The target is the tRNA threonylcarbamoyladenosine biosynthesis protein TsaE from Sulfurihydrogenibium.

Target sequence: MGRIIIKNLEELDKLTKEIAKNLKGNEIILLEGDLGAGKTTFTKYLLKNLGVDEDVTSPTFTVMNQYESPNFDIYHIDMYRVNDIDISDLIGNGLIIIEWPKIEIRCDDCKVIKIKIEPLEDDSRIFEINQ

Starting minibinder sequence: QYLFLYELRVRVRGRVRRQIYAAPPSELAEQVRQVAAVYGPDVGIARLRTEDRYPRFNPETGELEEITREEAARQ

Predicted structure:
Amino acid sequence: MGRIIIKNLEELDKLTKEIAKNLKGNEIILLEGDLGAGKTTFTKYLLKNLGVDEDVTSPTFTVMNQYESPNFDIYHIDMYRVNDIDISDLIGNGLIIIEWPKIEIRCDDCKVIKIKIEPLEDDSRIFEINQ
Amino acid sequence: QYLFLYELRVRVRGRVRRQIYAAPPSELAEQVRQVAAVYGPDVGIARLRTEDRYPRFNPETGELEEITREEAARQ
Repeated sequence: MGRIIIKNLEELDKLTKEIAKNLKGNEIILLEGDLGAGKTTFTKYLLKNLGVDEDVTSPTFTVMNQYESPNFDIYHIDMYRVNDIDISDLIGNGLIIIEWPKIEIRCDDCKVIKIKIEPLEDDSRIFEINQ
Repeated sequence: QYLFLYELRVRVRGRVRRQIYAAPPSELAEQVRQVAAVYGPDVGIARLRTEDRYPRFNPETGELEEITREEAARQ
């Protein structure tokens, strides 16, 4: 269990670079945190550091976007507006990033990485990363 | 207000990309028009529930039309 204080976007960039180096394209990242905690900002930086060369946006009503990176496909899911989504065809076929996770994930051949983001009184964030 | 799950399928450099939206039916056409403006008019639409009525985007009119599940499966 790792707890890291991220003080600014430069430190977030360094954190997401380190995470990106260890991803193989079969992981499921569960992002937890209240509204405004930084889940989408984390996702934007991570996708940038995975080599995604397009805008990472979350228009109104979006539940899932698929992105292409040099090494594997990436599925960014936001469950804020929904309580269920079938991702069974995605498991093992790319990196899955889920904001507001509301479903239980079971897979024998993938890693589940849980990341909780908590804001502090200043602009800092605490990241708790559990594998 | 009821939200329905839709999968939009677009082609980018010969590869299919998937996007899923939870939207009221009244908002779907505008969302599809925005996607088509970025990726082109060939936008596949699937409703992610088992029903006989599925939307299909008509790029010539910019409107949605209803098709059957069998017709949607051939897209």

All structures and binding effects described here are computational predictions, with no experimental measurements behind them.

## Step 1: Tyr21 and Gln31

In the binder, Tyr21 on the second strand packs against the target's Phe61 and Thr62, while Gln31 on the first helix only grazes Phe61. What does Y21V/Q31Y do?

It brings a predicted gain and becomes the best design so far. Val21 still meets Phe61, Tyr31 lies against the target's Pro59 and Phe61, and binder Gln19 gains a hydrogen bond to target Asn65. An aromatic ring on the helix plausibly covers this nonpolar patch better than glutamine, though neither edit is tested alone.

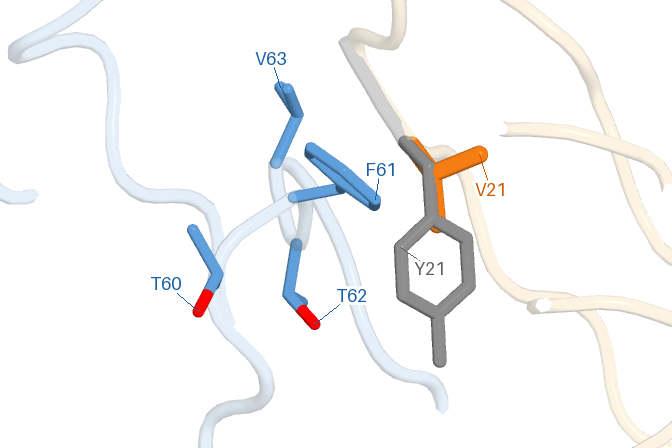
Y21V near target Thr60, Phe61, Thr62 and Val63, with the old side chain in gray, the new one in orange and target residues in blue. Throughout, dashed lines are the polar contacts of just the one model drawn; only those that persist from model to model count as bonds in the text.

## Step 2: Arg17 and Gln19

On the same strand, binder Arg17 forms a salt bridge with target Glu54 and a hydrogen bond to the Gln66 backbone, and Gln19 bonds to target Asn65. Can the shorter side chains of R17N/Q19T stand in?

Predicted affinity decreases, and the edits are dropped. The complex cannot be placed with confidence, so new contacts are unknown. Lost charge and reach are plausible causes.

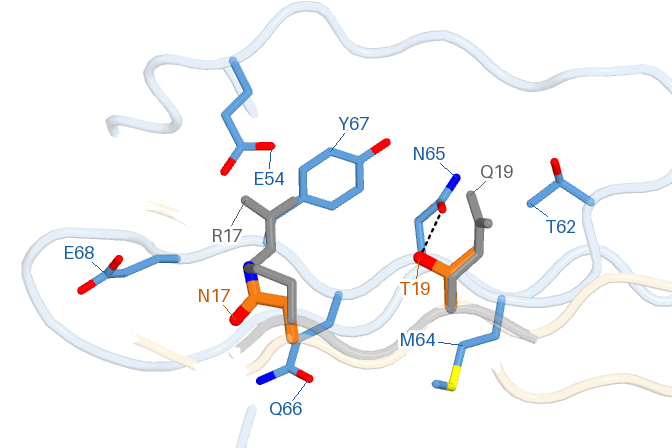
R17N/Q19T near target residues including Glu54, Asn65 and Gln66.

## Step 3: Thr50

Binder Thr50 sits in a loop and has no lasting contact with the target. Does adding a negative charge with T50D matter?

Predicted binding is about the same, so threonine stays. Asp50 also remains clear of the target, which may explain the indifference.

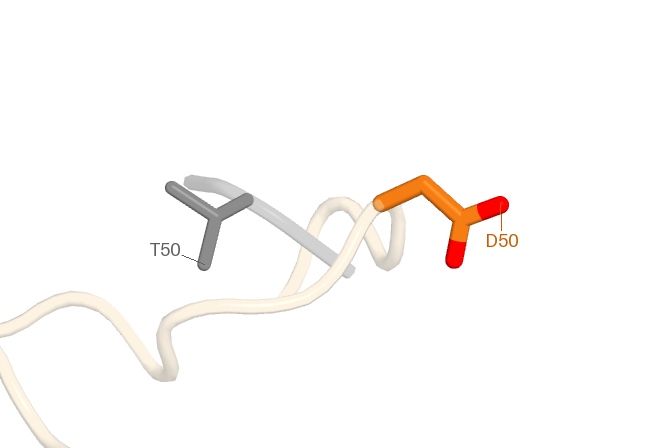
T50D, with the old binder laid onto the new pose and no target residue close enough to draw.

## Step 4: Ile45

Ile45, another binder loop residue, also lacks a steady partner on the target. What follows from I45P?

The edit is expected to help and is carried forward. Pro45 makes no steady contact either, but its surroundings shift. Binder Gln34 now meets target Phe61, and Arg49 bonds to the backbone of target Asp86. Binder Ala23 and Pro24 leave Phe61, and Ile20 stops packing on target Val63. Proline restricts the backbone, so it may act indirectly by shaping the loop.

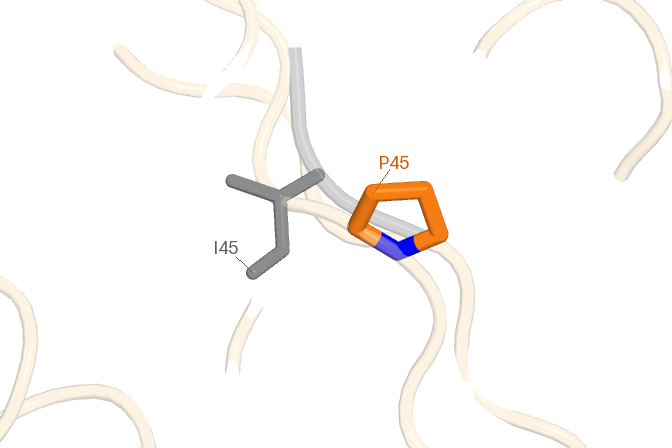
I45P, with no target residue close enough to draw.

## Step 5: Val35, Asp42 and Ala46

The binder's helical Val35 rests on target Phe61, whereas Asp42 in a loop and Ala46 on the third strand stay off the target. How does V35D/D42S/A46I fare?

This is expected to be a stronger binder and becomes the best design so far. Asp35 still touches Phe61, and Ser42 and Ile46 remain out of contact. Binder Tyr39 gains a hydrogen bond to the backbone of target Thr57, while Gln19 stops packing on Asn65. Aspartate is an unusual partner for a phenyl ring, and the contacts do not reveal which edit is responsible.

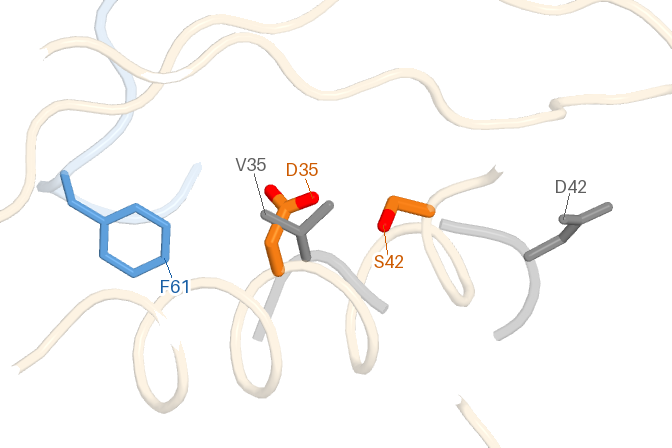
V35D/D42S, with target Phe61.

## Step 6: Pro55

Pro55, on the binder's fourth strand, does not engage the target. What does an aromatic ring do here, in P55F?

The prediction is essentially unchanged, and the edit is not kept. Phe55 finds no partner on the target. Binder Ile20 picks up packing on target Ile85, without evident benefit.

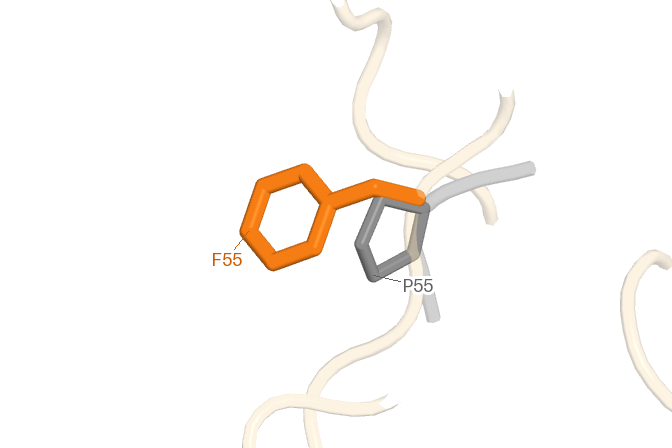
P55F, with no target residue near enough to show.

## Step 7: Leu48 and Pro55

Like Pro55, Leu48 on the binder's third strand has no steady target contact. Does the combination L48S/P55F make a difference?

Predicted affinity holds level, and neither edit is adopted. Both new residues stay off the target. Elsewhere, binder Arg18, Ile20 and Ala23 gain packing on target Gln66, Ile85 and Phe61, respectively. Binder Gln34 and Asp35 leave Phe61, and Arg17 loses its bond to the Gln66 backbone. These shifts may offset one another.

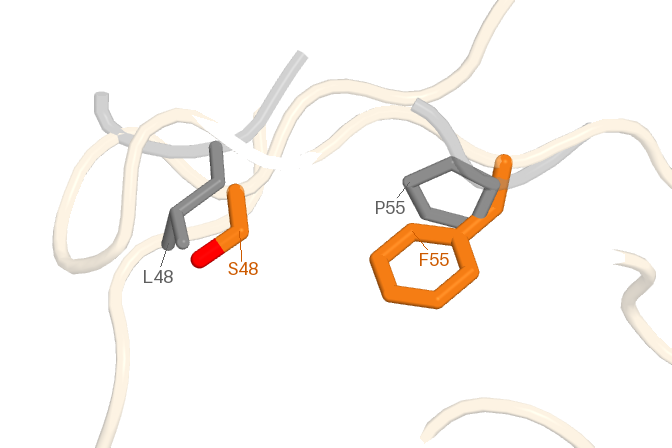
L48S/P55F, with no target residue close enough to draw.

## Step 8: Val21, Tyr31 and Asp35

Binder Val21, Tyr31 and Asp35 all lie against target Phe61. What happens with V21R/Y31Q/D35V, which puts arginine on the strand and restores two starting residues on the helix?

The result is a predicted loss, and the edits are discarded. Arg21 and Gln31 still touch Phe61, but Val35 and Gln34 do not. The hydrogen bonds from binder Tyr39 to target Thr57 and from Arg17 to target Gln66 disappear, though Arg18 gains packing on Gln66. A more polar, looser enclosure of Phe61 may be the cause.

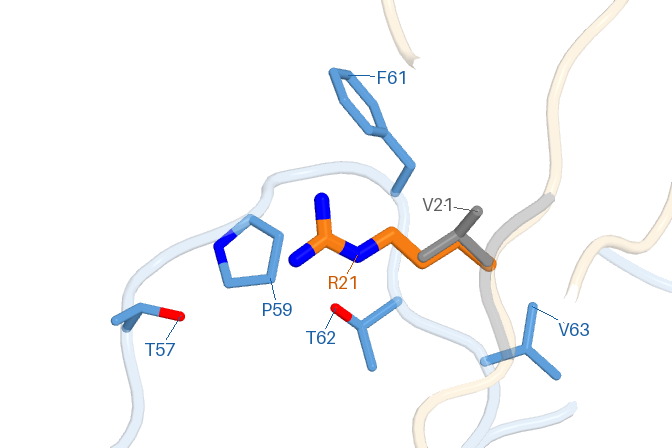
V21R near target Thr57, Pro59, Phe61, Thr62 and Val63.

## Step 9: Asp35 and Pro55

Binder Asp35 touches target Phe61, and Pro55 lies away from the interface. What is the effect of D35I/P55Y?

Predicted affinity increases, making this the best design so far. Ile35 packs on Phe61, while Tyr55 has no steady target contact. Binder Gln19 packs on target Asn65 again, although Arg17 loses its bond to the Gln66 backbone and Arg49 loses a salt bridge with target Asp89. Isoleucine seems a natural neighbor for a phenyl ring, but this pair of edits cannot establish that it supplies the gain.

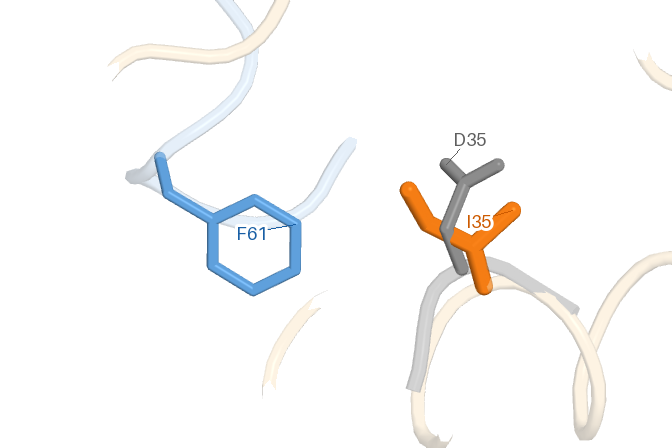
D35I beside target Phe61.

## Step 10: Ile20

Binder Ile20 pairs its backbone with target Val63 and Met64, in the manner of a β-sheet, and its side chain packs on Met64. How does the bulkier I20Y fare?

It produces a large predicted loss and is rejected. Tyr20 keeps the backbone bonds and touches more of the target, reaching Val63, Met64 and Ile85. The contacts alone do not explain the loss. The ring may crowd the site or put its hydroxyl in greasy surroundings, and isoleucine's branched shape may suit the strand better.

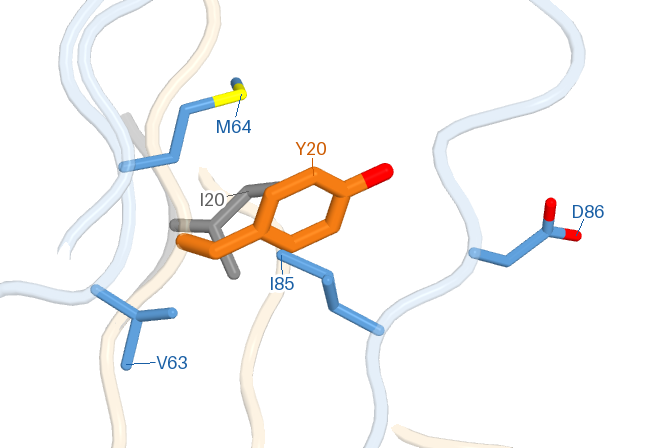
I20Y near target Val63, Met64, Ile85 and Asp86.

## Step 11: Ile35 and Thr50

Binder Ile35 leans on target Phe61, while Thr50 makes no steady contact. What if both become acidic, in I35D/T50D?

The pair is expected to hurt and is set aside. Neither aspartate holds a contact with the target. Lost packing on Phe61 could contribute, as could extra negative charge near an acidic target surface, since T50D alone made little difference earlier.

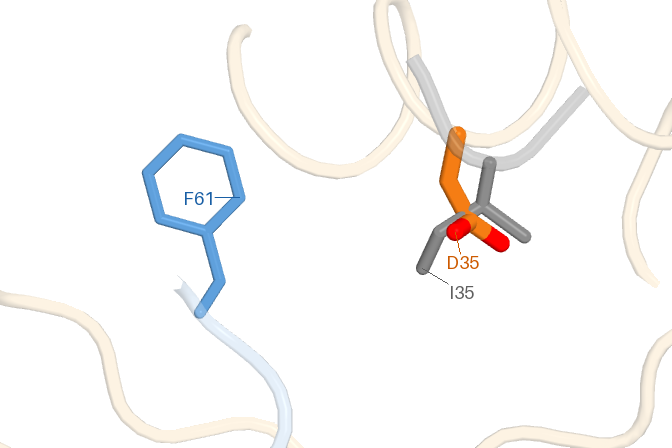
I35D, with target Phe61.

## Step 12: Leu5 and Ile35

Leu5 on the binder's first strand packs against target Ile85, and Ile35 against Phe61. Where does L5Y/I35E lead?

Predicted affinity decreases sharply, so both edits are dropped. Tyr5 instead meets target Val82 and bonds to the Asp84 backbone, while Glu35 only brushes target Pro59. Binder Gln34 leaves Phe61, and Arg18 loses a hydrogen bond to target Gln66. New contacts appear, including a salt bridge from binder Arg15 to target Asp53, but apparently cannot make up for disturbing both hydrophobic patches.

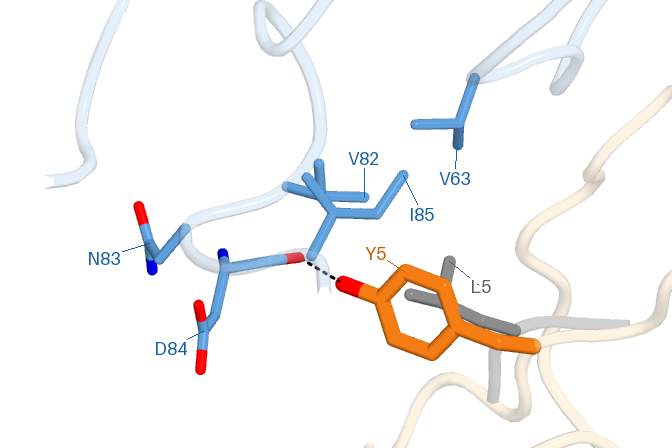
L5Y near target Val63, Val82, Asn83, Asp84 and Ile85.

## Step 13: Arg18, Val21 and Tyr31

Binder Arg18 pairs its backbone with target Gln66, packs on that residue and forms a salt bridge with Asp89. Val21 and Tyr31 rest on target Phe61. How does R18I/V21T/Y31W compare?

It is expected to be a much weaker binder and is not kept. No reliable bound arrangement emerges. Isoleucine cannot replace the salt bridge, but the polar threonine or bulky tryptophan near Phe61 could also be responsible.

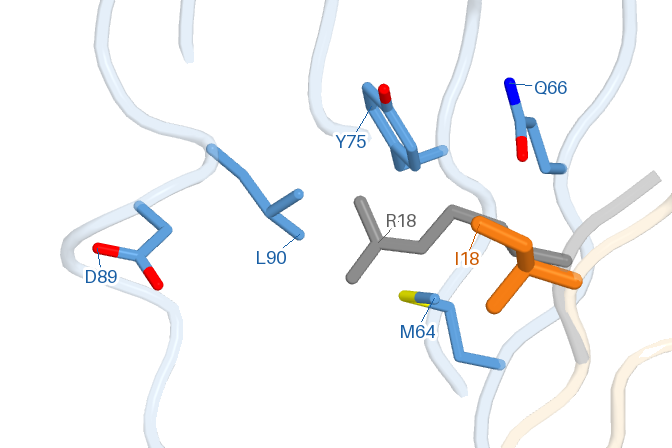
R18I near target Met64, Gln66, Tyr75, Asp89 and Leu90.

## Step 14: Ile20 and Arg49

Binder Ile20 packs on target Met64 within the strand pairing, and Arg49 reaches from a loop to the backbone of target Asp86. What comes of I20Y/R49H?

The predicted loss is large, and the best design so far stands. Tyr20 again retains the pairing and touches Val63, Met64 and Ile85, while His49 has no steady contact. Because I20Y alone is so costly, the effect of R49H remains unclear.

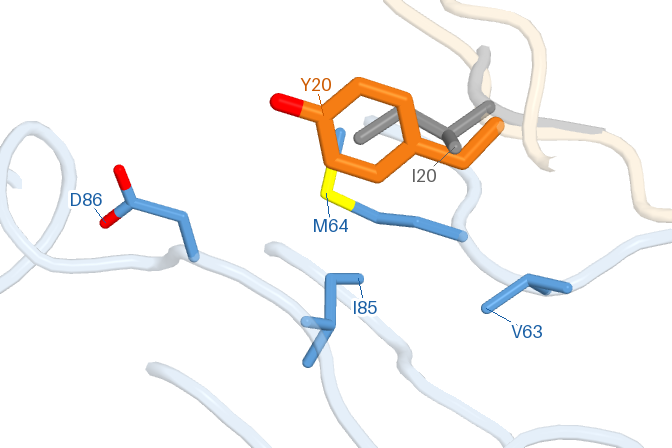
I20Y, with target Val63, Met64, Ile85 and Asp86.

## Step 15: Val10, Ile35 and Leu48

Of the binder's Val10 (first strand), Ile35 and Leu48, only Ile35 touches the target, at Phe61. What does V10L/I35D/L48S bring?

Predicted affinity decreases, and the edits are left behind. None of the new residues contacts the target steadily. Binder Leu5, Gln19 and Gln34 lose their packing on target Ile85, Asn65 and Phe61, respectively, while Ala23 and Pro24 move onto Phe61. Changes within the binder may have altered how it sits.

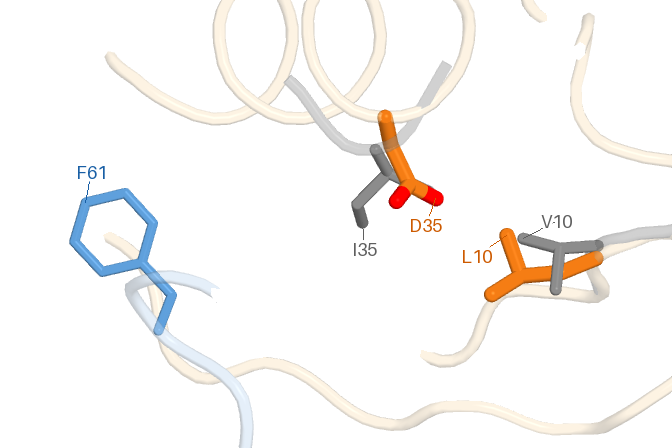
I35D/V10L, with target Phe61.

## Step 16: Arg17 and Ile35

Binder Arg17 holds its salt bridge with target Glu54, and Ile35 packs on Phe61. How does the design respond to R17A/I35L?

The edits are expected to hurt considerably and are rejected. Ala17 only skims target Gln66, and Leu35 does not stay on Phe61. Packing by binder Leu5, Gln19 and Gln34 is lost, while Arg15 gains contacts with target Glu68 and Asp73, and Glu27 with Phe61. The missing Glu54 bridge is a likely contributor, though its share is not isolated.

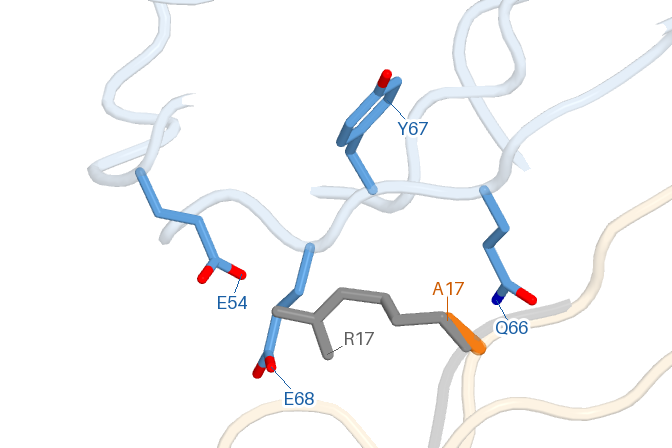
R17A near target Glu54, Gln66, Tyr67 and Glu68.

## Step 17: Ile35

Binder Ile35 sits against target Phe61. What does I35D do on its own?

Predicted binding hardly changes, and isoleucine is retained. Asp35 keeps the Phe61 contact, and binder Leu3 gains packing on target Arg81. This cautions against crediting isoleucine alone for step 9, or blaming aspartate alone for steps 11 and 15, where the accompanying edits probably matter.

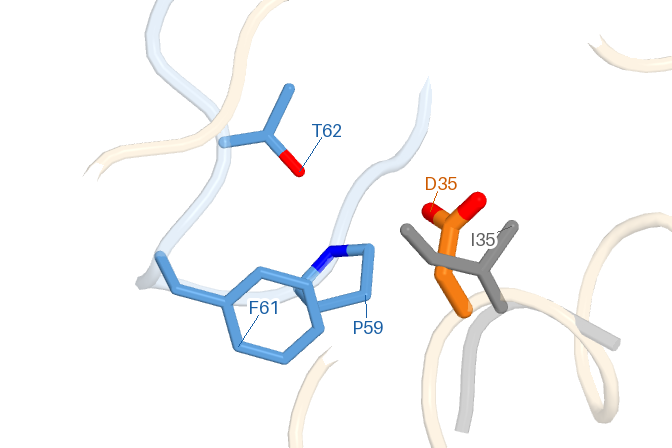
I35D near target Pro59, Phe61 and Thr62.

## Step 18: Arg17

The side chain of binder Arg17 bridges to target Glu54. What happens when R17W exchanges its charge for a broad aromatic surface?

Predicted affinity decreases steeply, and the edit is discarded. Trp17 lies against target Gln66, Tyr67 and Glu68, but the salt bridge is gone. Binder Gln34 and Ile35 leave Phe61 as Ala23 and Glu27 move onto it, and Gln19 stops packing on Asn65. Together with the asparagine and alanine variants, this suggests that the site needs a long, positively charged side chain.

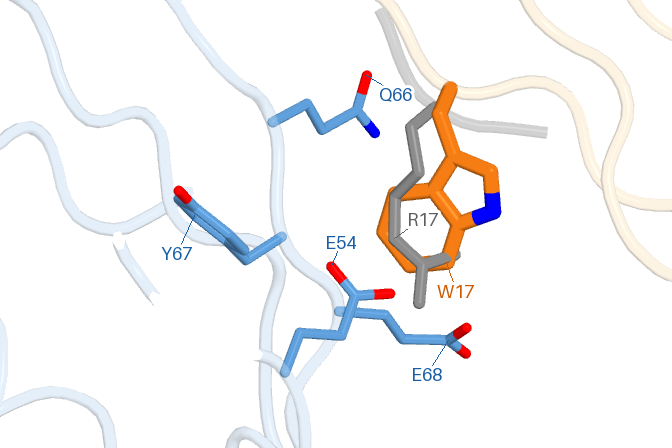
R17W near target Glu54, Gln66, Tyr67 and Glu68.

## What the predictions favor

The best design overall comes from step 9 and carries Y21V/Q31Y/V35I/D42S/I45P/A46I/P55Y. It is expected to be a much stronger binder than the starting design, and its interface is modelled with confidence.

Final sequence: QYLFLYELRVRVRGRVRRQIVAAPPSELAEYVRQIAAVYGPSVGPIRLRTEDRYYRFNPETGELEEITREEAARQ

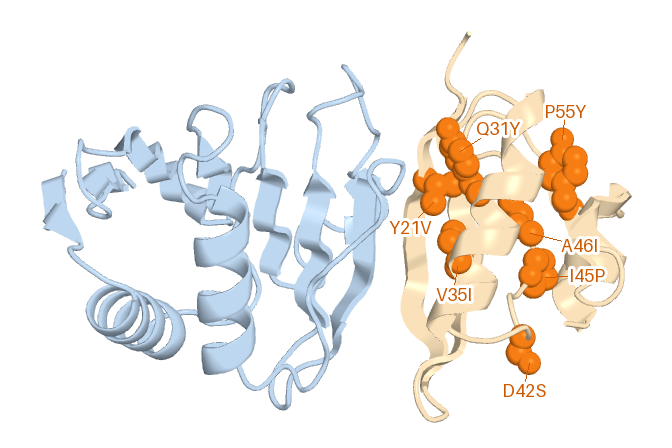
The whole final complex, with the target in pale blue, the binder in pale orange and side chains that differ from the start as orange spheres.

The predictions favor a binder strand that pairs with the target's backbone, through Arg18 with Gln66, Ile20 with Val63 and Met64, and Ala22 with Phe61. Long, positive side chains suit the nearby acids: binder Arg13, Arg15, Arg17 and Arg18 meet target Asp53, Glu68, Glu54 and Asp89, respectively. Of these, Arg17 has the most direct support. Binder Gln19 and Arg49 add hydrogen bonds to target Asn65 and the Asp86 backbone.

Target Phe61 is best covered, among these designs, by binder Val21, Tyr31, Gln34 and Ile35, although position 35 also tolerates aspartate as a single edit. Aliphatic side chains are favored at binder positions 20 and 5, against target Met64 and Ile85. Away from the interface, proline at position 45 is expected to help.

The predictions argue against removing the charge at position 17 or placing tyrosine at position 20, even when the replacement touches more of the target. They also disfavor the combinations that replace Arg18, Leu5 or Tyr31, though no single edit in those can be blamed.